# Side-chain swaps in a minibinder against a *Microbacterium* PE domain-containing protein

The target is a PE domain-containing protein from an unclassified *Microbacterium*.

Target sequence: MGDGFAVDVSALRSDVARWTDWSSRLTAEDGGLASTLDPWAFSDQPGFEQVRADYVAKLGHLRREVSAGSRAMQAIADRLDEVASAYEEAEAQTEAIVERAGS

Starting minibinder: SKERIRILKERIKEVENKIKKLEKELAEAKERLKKEGDSHERGMIKMEIFFLKVLIYLLKIILSFLEAMLAYQEAALAQ

This is the structural model for those sequences.
């Protein structure tokens, strides 16, 4: 069970792509939230002030959470990419050593 | 105005359709999880499911705001 300790590099690259895609999709949804928060879309009709204030506050909080999630997912992707690169470098170095010894 | 109401109704339909597509994607991910035996891939599918649930929840919040904006514009017209 030699593979129980490591994921092959192509699997790591696939994971990187998935986390990056999820990060990008959250960033796109944050942009959609910004478009929804247009203050002049809420006219000054009496009685709507508190509803507007509540929605603006909730959207602001949600946008902060979505942005943080997107950054966290991208950070995971970046770390996995670094791990994949380290594996590739180590593998190439090992093969060069084996090739010299076998030649 | 009537044009603003039309645009809001179109935007609401677009968001509703996006939610439907994501709910289908979520159902498909849940089916993939039932069939997947590899523990690493199962973990990734669980993360995908969580991510899709977050997107759906976010879009439902957006939909709620659009519906409130539409109701507000319709009430303004009825004056």
């Amino acid at each position: 069970m030699g593979d129980g300790f490591a994921v092959d590099v192509s699997a790591l690259r696939s994971d990187v792509a998935r986390w990056t895609d999820w990060s990008s999709r959250l960033t796109a949804e944050d942009g959609g939230l910004a478009s929804t928060l247009d203050p002049w879309a809420f006219s000054d009709q009496p009685g709507f002030e508190q509803v507007r204030a509540d929605y603006v506050a909730k959207l602001g909080h949600l946008r902060r959470e979505v942005s943080a999630g997107s950054r966290a997912m991208q950070a995971i992707a970046d770390r996995l990419d670094e791990v994949a690169s380290a594996y590739e470098e180590a593998e190439a170095q090992t093969e060069a050593i084996v090739e010299r010894a076998g030649s | 105005s009537k044009e603003r109401i039309r645009i809001l109704k179109e935007r609401i339909k677009e968001v509703e359709n996006k939610i439907k597509k994501l709910e289908k994607e979520l159902a498909e991910a849940k089916e993939r999880l039932k069939k997947e035996g590899d523990s690493h891939e199962r973990g990734m599918i669980k993360m995908e499911i969580f991510f899709l649930k977050v997107l759906i929840y976010l879009l439902k919040i957006i939909l709620s705001f659009l519906e409130a904006m539409l109701a507000y514009q319709e009430a303004a017209l009825a004056q």

All structures and outcomes here are computed predictions, and none has been confirmed by experiment.

## 1. Phe65→Ile and Tyr72→Met

On the binder's second helix, Phe65 rests against target Tyr55, and Tyr72 against target Phe48. The double swap scores about level with the start, which remains the running best. Both replacements keep those partners, while Ile65 adds target Leu59 and Met72 adds target Phe42. Neither binder ring appears essential.

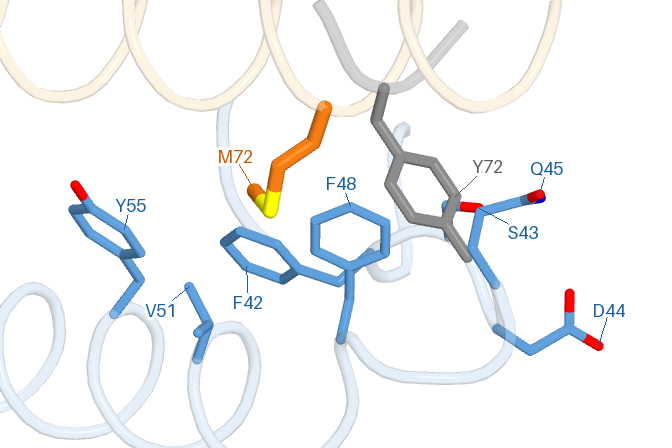
Tyr72→Met, with the old side chain in gray, the new one in orange, and target residues including Phe42 and Phe48 in blue. Here and below, any dashes link polar atoms that lie close in one sampled model; a bond that most other predictions lack is treated as absent in the text.

## 2. Met44→Leu and Leu58→Asn

Also on the second helix, Met44 lies across target Asp15, Arg18, Trp19 and Trp22, while Leu58 meets target Leu62 and Val66. Predicted affinity falls. The binder shifts, with Leu44 retaining only Arg18 and Trp19, and Asn58 only Leu62. Shorter reach at 44 or a polar amide against nonpolar side chains could be responsible.

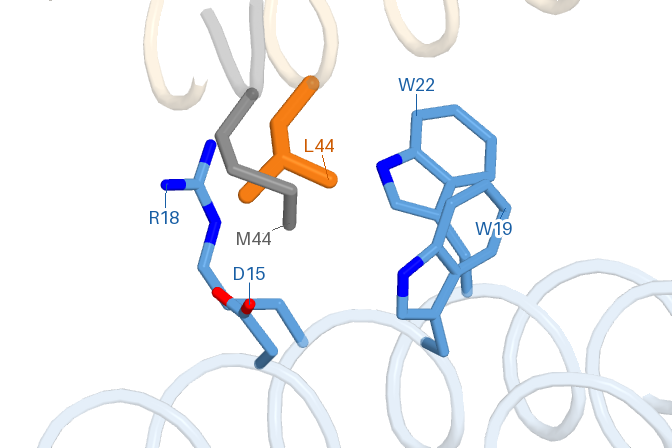
Met44→Leu beside target Asp15, Arg18, Trp19 and Trp22.

## 3. Glu25→Met

Glu25, on the binder's first helix, forms a salt bridge with target Arg25. This design is predicted to bind more weakly than the running best. Methionine finds no stable partner, and the binder repositions, bringing its Arg4 and Leu8 against target Phe42. The lost charge pair is the likely cost.

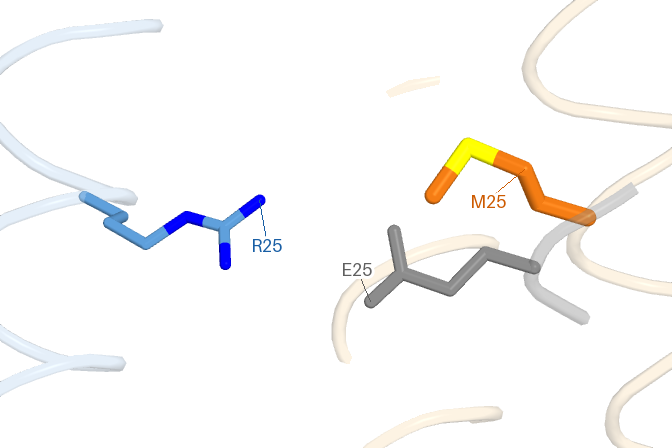
Glu25→Met near target Arg25.

## 4. Tyr72→Ala

This swap removes the binder ring that leans on target Phe48. Predicted affinity is essentially unchanged, and the start stays in place. Alanine still reaches Phe48, suggesting that a methyl group is enough here.

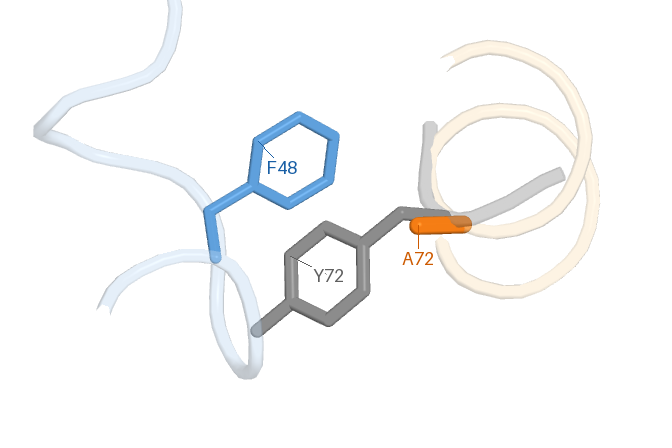
Tyr72→Ala by target Phe48, with the old binder overlaid on the new pose.

## 5. Glu41→Thr and Met69→Thr

Toward opposite ends of the second helix, Glu41 pairs with target Arg18 and Met69 contacts target Phe42. The design comes out behind. Thr41 has no lasting contact, and Thr69 only grazes target Ala41 and Tyr55. Either the missing salt bridge or the reduced packing could explain the drop.

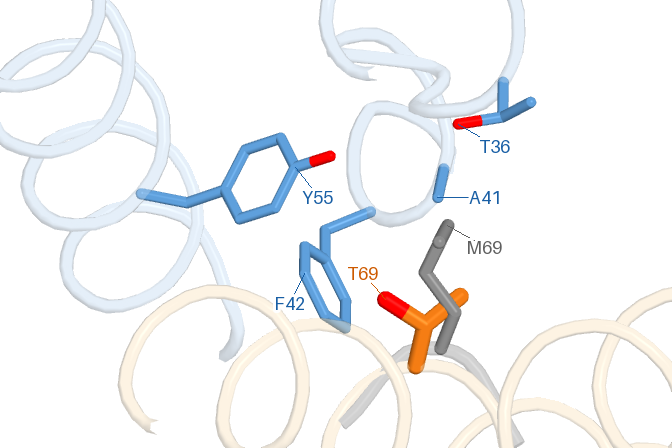
Met69→Thr among target Thr36, Ala41, Phe42 and Tyr55.

## 6. Glu48→Tyr

Binder Glu48, on the second helix, lies against target Trp22. With tyrosine there, the design scores below the running best. Tyr48 touches target Trp22 and Met73 and hydrogen-bonds to Arg25, but the pose moves and binder Phe51 loses Trp22 and Met73. The new ring seems to displace its neighbor.

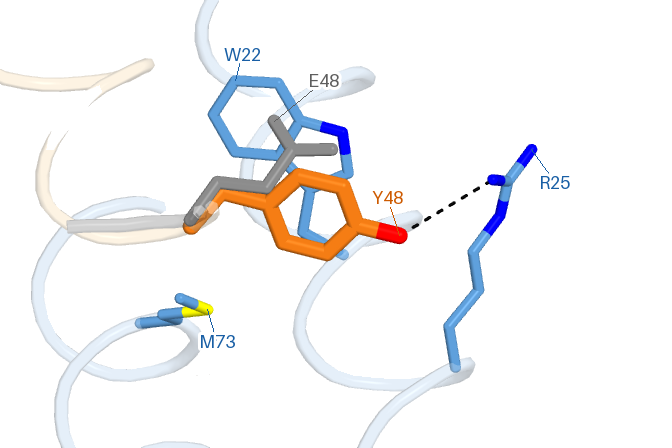
Glu48→Tyr with target Trp22, Arg25 and Met73, the old binder superimposed on the new pose.

## 7. Phe51→Tyr

Binder Phe51 sits among target Trp22, Arg25, Leu26 and Met73. Adding a hydroxyl makes little difference to the prediction, and the swap is not kept. In a shifted pose, Tyr51 hydrogen-bonds to Arg25 but leaves Met73, changes that may offset each other.

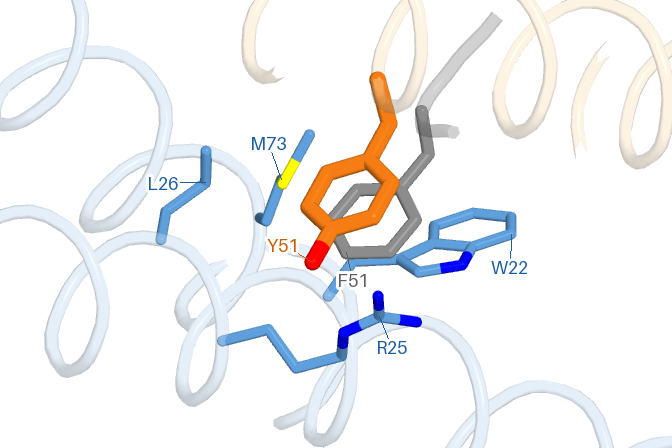
Phe51→Tyr amid target Trp22, Arg25, Leu26 and Met73.

## 8. Ile61→Val and Phe65→Val

On the second helix, Ile61 just brushes target Leu62, and Phe65 contacts target Tyr55. The design scores above the start and becomes the running best, carrying both valines forward. Val61 now packs against Leu62, and Val65 against target Thr36, Tyr55 and Leu59. Target Glu29 trades its salt bridge with binder Lys18 for contact with binder Leu59. Smaller side chains may let the helix seat more snugly.

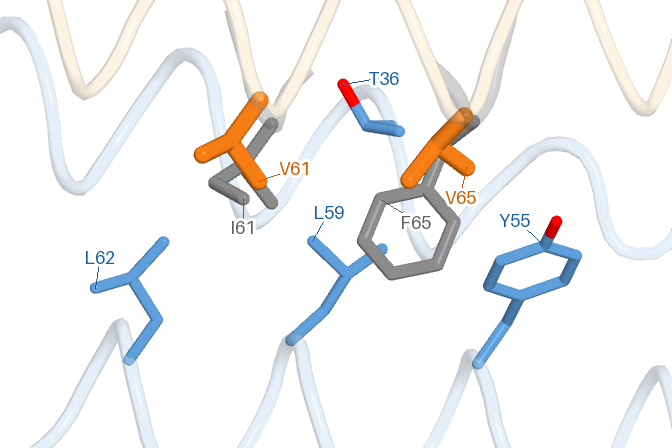
Phe65→Val and Ile61→Val facing target Thr36, Tyr55, Leu59 and Leu62.

## 9. His40→Lys and Glu41→His

Early in the second helix, His40 hydrogen-bonds to target Asp15, and Glu41 pairs with target Arg18. Predicted affinity falls sharply. Lys40 makes a salt bridge with Asp15, but His41 has no steady partner. As in design 5, losing the acid opposite Arg18 is a plausible cause, though neither design isolates it.

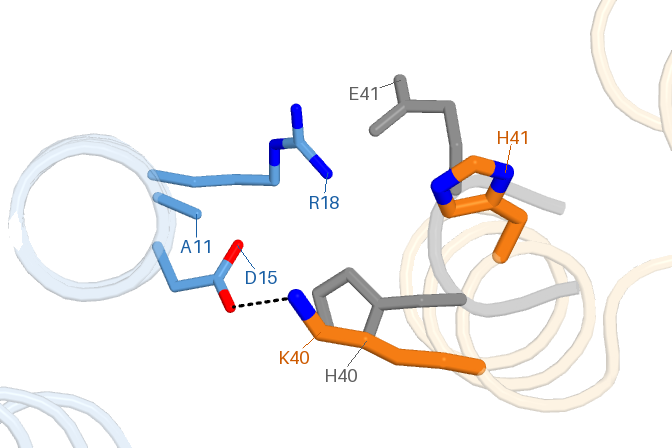
His40→Lys and Glu41→His opposite target Ala11, Asp15 and Arg18.

## 10. Glu48→Val and Gln79→His

Binder Glu48 contacts target Trp22, while the terminal Gln79 skims target Gln45. The pair comes out far behind the running best. His79 makes no persistent contact. Val48 still touches Trp22, but the binder moves and its Met44, Met47 and Phe51 all lose that ring, which probably accounts for much of the decline.

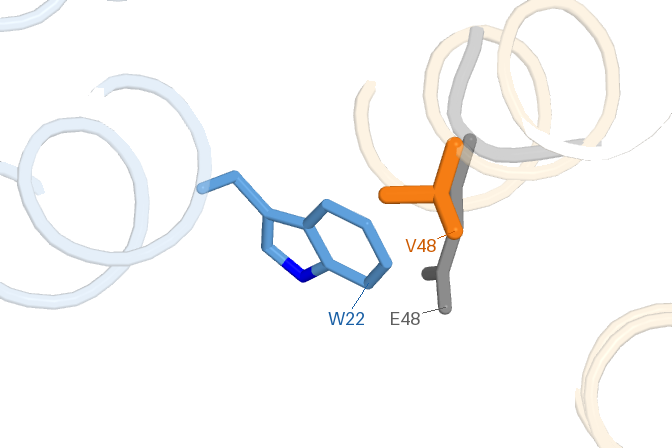
Glu48→Val at target Trp22, with the old binder laid over the new pose.

## 11. Val65→Ile

Binder Val65 nestles between target Thr36, Tyr55 and Leu59. One extra carbon gives a design predicted to bind more weakly. Ile65 keeps only Tyr55, and binder Leu55 and Leu59 both leave target Glu29. Since phenylalanine also reaches only Tyr55, the site appears to suit a side chain as small as valine.

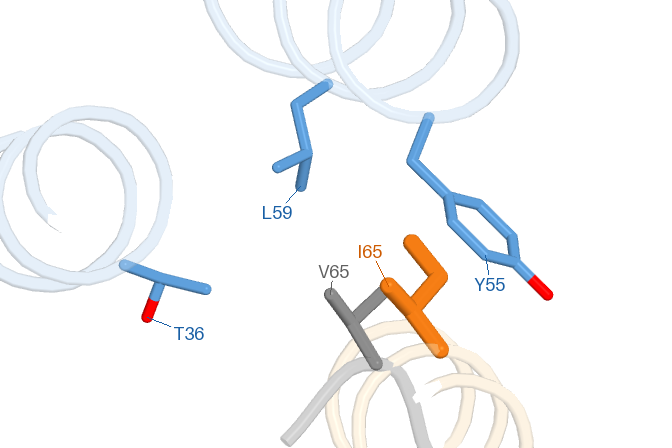
Val65→Ile between target Thr36, Tyr55 and Leu59.

## 12. Leu22→Trp and Tyr72→Phe

Leu22, on the first helix, lightly touches target Arg25. In the running best, Tyr72 contacts target Ser43 and Phe48 and hydrogen-bonds to Gln45. Together the swaps score far below that design. Trp22 merely grazes target Arg25 and Glu29, Phe72 rests on Gln45 alone, and binder Val65 loses target Leu59. Because position 72 tolerates other swaps, the bulky tryptophan is the stronger suspect, but it is not tested alone.

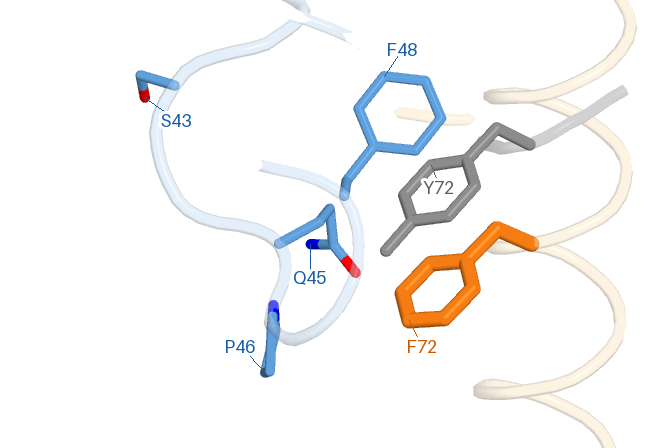
Tyr72→Phe near target Ser43, Gln45, Pro46 and Phe48.

## 13. Phe51→Val

Binder Phe51 now contacts target Trp22, Arg25 and Met73. Valine roughly ties with it and is not adopted here. Val51 holds Trp22 and Met73 but not Arg25, while binder Met69 loses target Phe42. A compact nonpolar group apparently supplies the packing needed at 51.

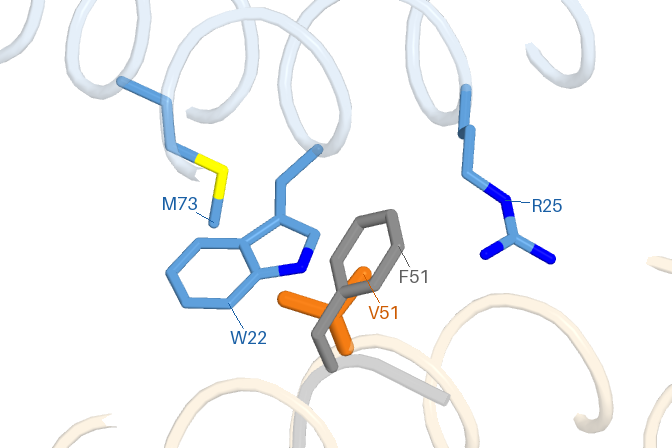
Phe51→Val against target Trp22, Arg25 and Met73.

## 14. Phe51→Gln

The same binder ring, facing target Trp22, Arg25 and Met73, gives way to an amide. Much weaker binding is predicted. Gln51 still touches Trp22 and Met73 and even hydrogen-bonds to the Trp22 backbone. With phenylalanine, tyrosine and valine all tolerated, the likely penalty is burying a strongly polar side chain in a hydrophobic patch.

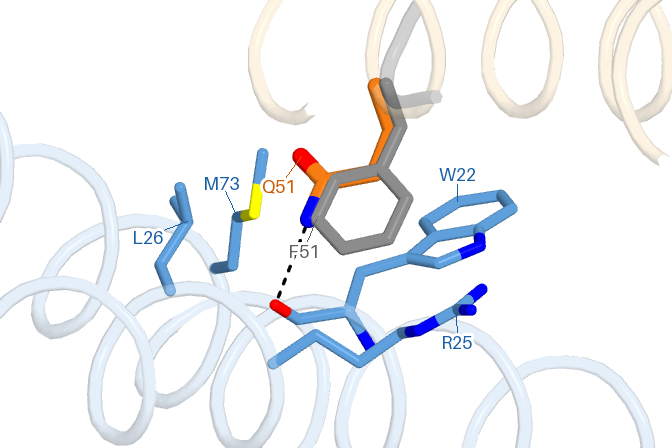
Phe51→Gln with target Trp22, Arg25, Leu26 and Met73.

## 15. Val61→Pro

Binder Val61 meets target Leu62 from within the second helix. Proline comes out behind in the prediction. It makes no steady contact, binder Leu55 and Leu59 lose target Glu29, and Val65 loses target Leu59. Lacking a backbone amide hydrogen, proline may distort this stretch of helix.

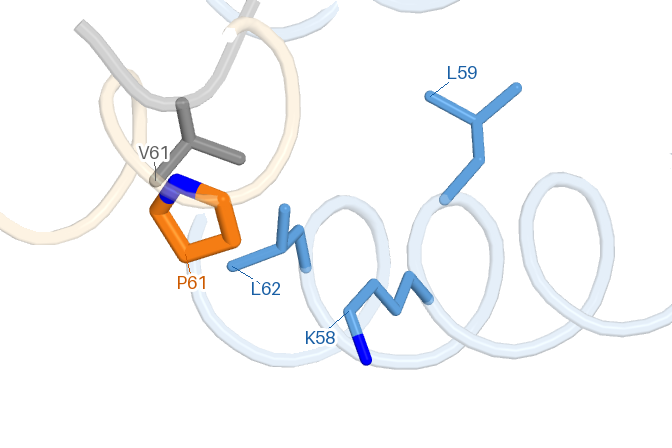
Val61→Pro beside target Lys58, Leu59 and Leu62.

## 16. Met44→Phe and Val61→Leu

Binder Met44 spans target Asp15, Arg18 and Trp22, and Val61 touches target Leu62. The result is a large fall in predicted affinity. As the pose changes, Phe44 exchanges Trp22 for target Trp19, and Leu61 has no stable partner. Both replacements tried at 44 lose Trp22, hinting that methionine's flexibility matters, although each comes with another swap.

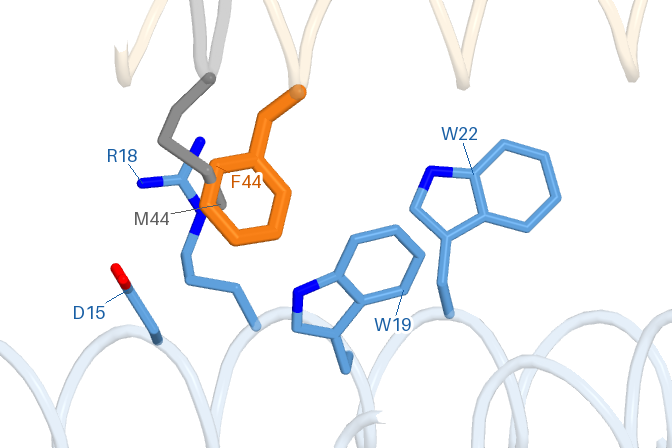
Met44→Phe among target Asp15, Arg18, Trp19 and Trp22.

## 17. Glu48→Leu and Leu58→His

Binder Glu48 lies on target Trp22, and Leu58 on target Leu62 and Val66. This design scores far below the running best. The binder cannot be placed reliably, so no new contacts explain the result. Histidine may be too polar for its site, but the loss of Glu48 could also contribute.

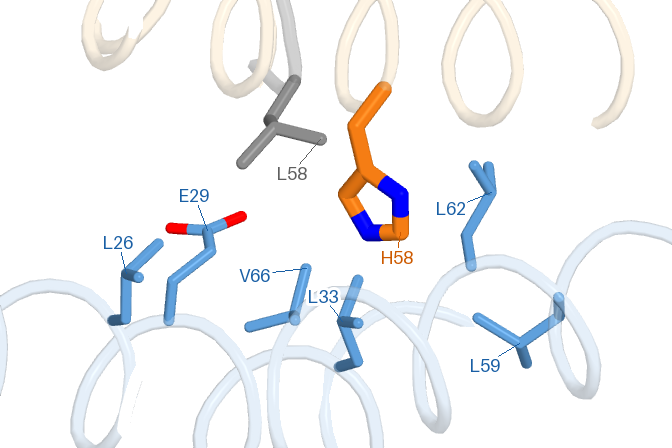
Leu58→His with target residues including Leu33, Leu62 and Val66.

## 18. Phe51→Val and Tyr72→Ala

Two binder rings are removed: Phe51 from target Trp22, Arg25 and Met73, and Tyr72 from target Ser43, Gln45 and Phe48. The design comes out ahead, and both swaps enter the running best. Val51 retains Trp22 and Met73, Ala72 retains Phe48, and binder Tyr57 gains target Leu62. Each swap alone is neutral, albeit on different backgrounds, so trimming both sites may help the helix settle.

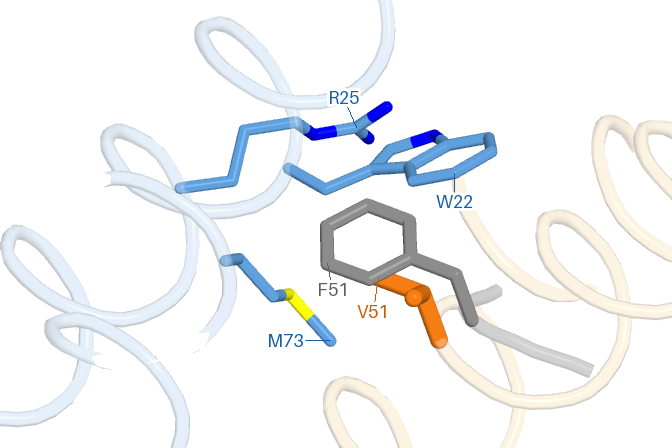
Phe51→Val next to target Trp22, Arg25 and Met73.

## 19. Ile62→Arg

Ile62, on the second helix, contacts target Gly32 and Leu33. Predicted affinity rises, and arginine is kept. Arg62 preserves both contacts, forms a salt bridge with target Glu29, and touches and hydrogen-bonds to target Thr36. Elsewhere, binder Arg11 pairs with target Asp38. Arginine's long stem probably replaces the isoleucine packing while its charged tip reaches polar partners.

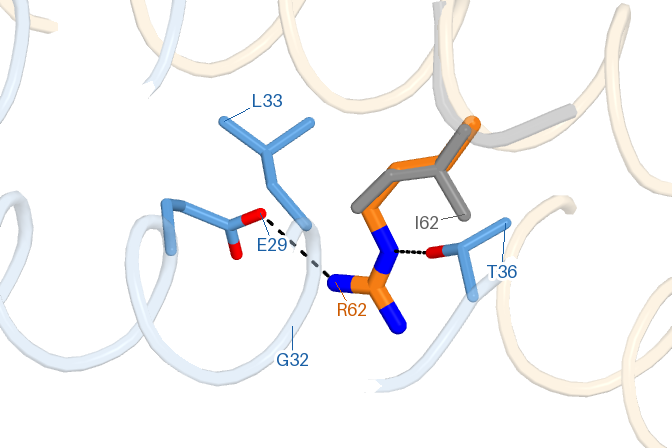
Ile62→Arg alongside target Glu29, Gly32, Leu33 and Thr36.

## The final design and what the predictions favor

Design 19 is the overall best and scores far above the start. It carries Phe51→Val, Ile61→Val, Ile62→Arg, Phe65→Val and Tyr72→Ala.

Final sequence: SKERIRILKERIKEVENKIKKLEKELAEAKERLKKEGDSHERGMIKMEIFVLKVLIYLLKVRLSVLEAMLAAQEAALAQ

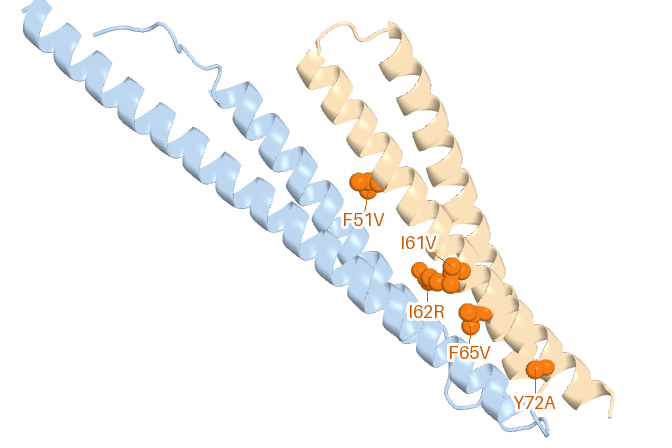
The final complex, with the target in pale blue, the binder in pale orange, and side chains that differ from the start as orange spheres.

The predictions favor a binder whose second helix presents a largely nonpolar face of modest bulk. Binder Met44, Met47, Glu48 and Val51 gather around target Trp22, while Leu58 and Val61 meet target Val66 and Leu62. Valine suits position 65 against target Tyr55, and Met69 and a small Ala72 meet Phe42 in a target loop.

Around this face, the favored designs match the target's charges: binder Glu25 with Arg25, Glu41 with Arg18, and Arg62 with Glu29.

Single swaps argue against an uncharged methionine at 25, tyrosine at 48, a polar amide at 51, proline at 61 and extra bulk at 65. Paired swaps suggest, less firmly, keeping Glu41, Met44, Leu58 and Met69 and avoiding tryptophan at 22. An added hydrogen bond does not by itself raise predicted affinity, and it seems most useful when the underlying hydrophobic packing survives.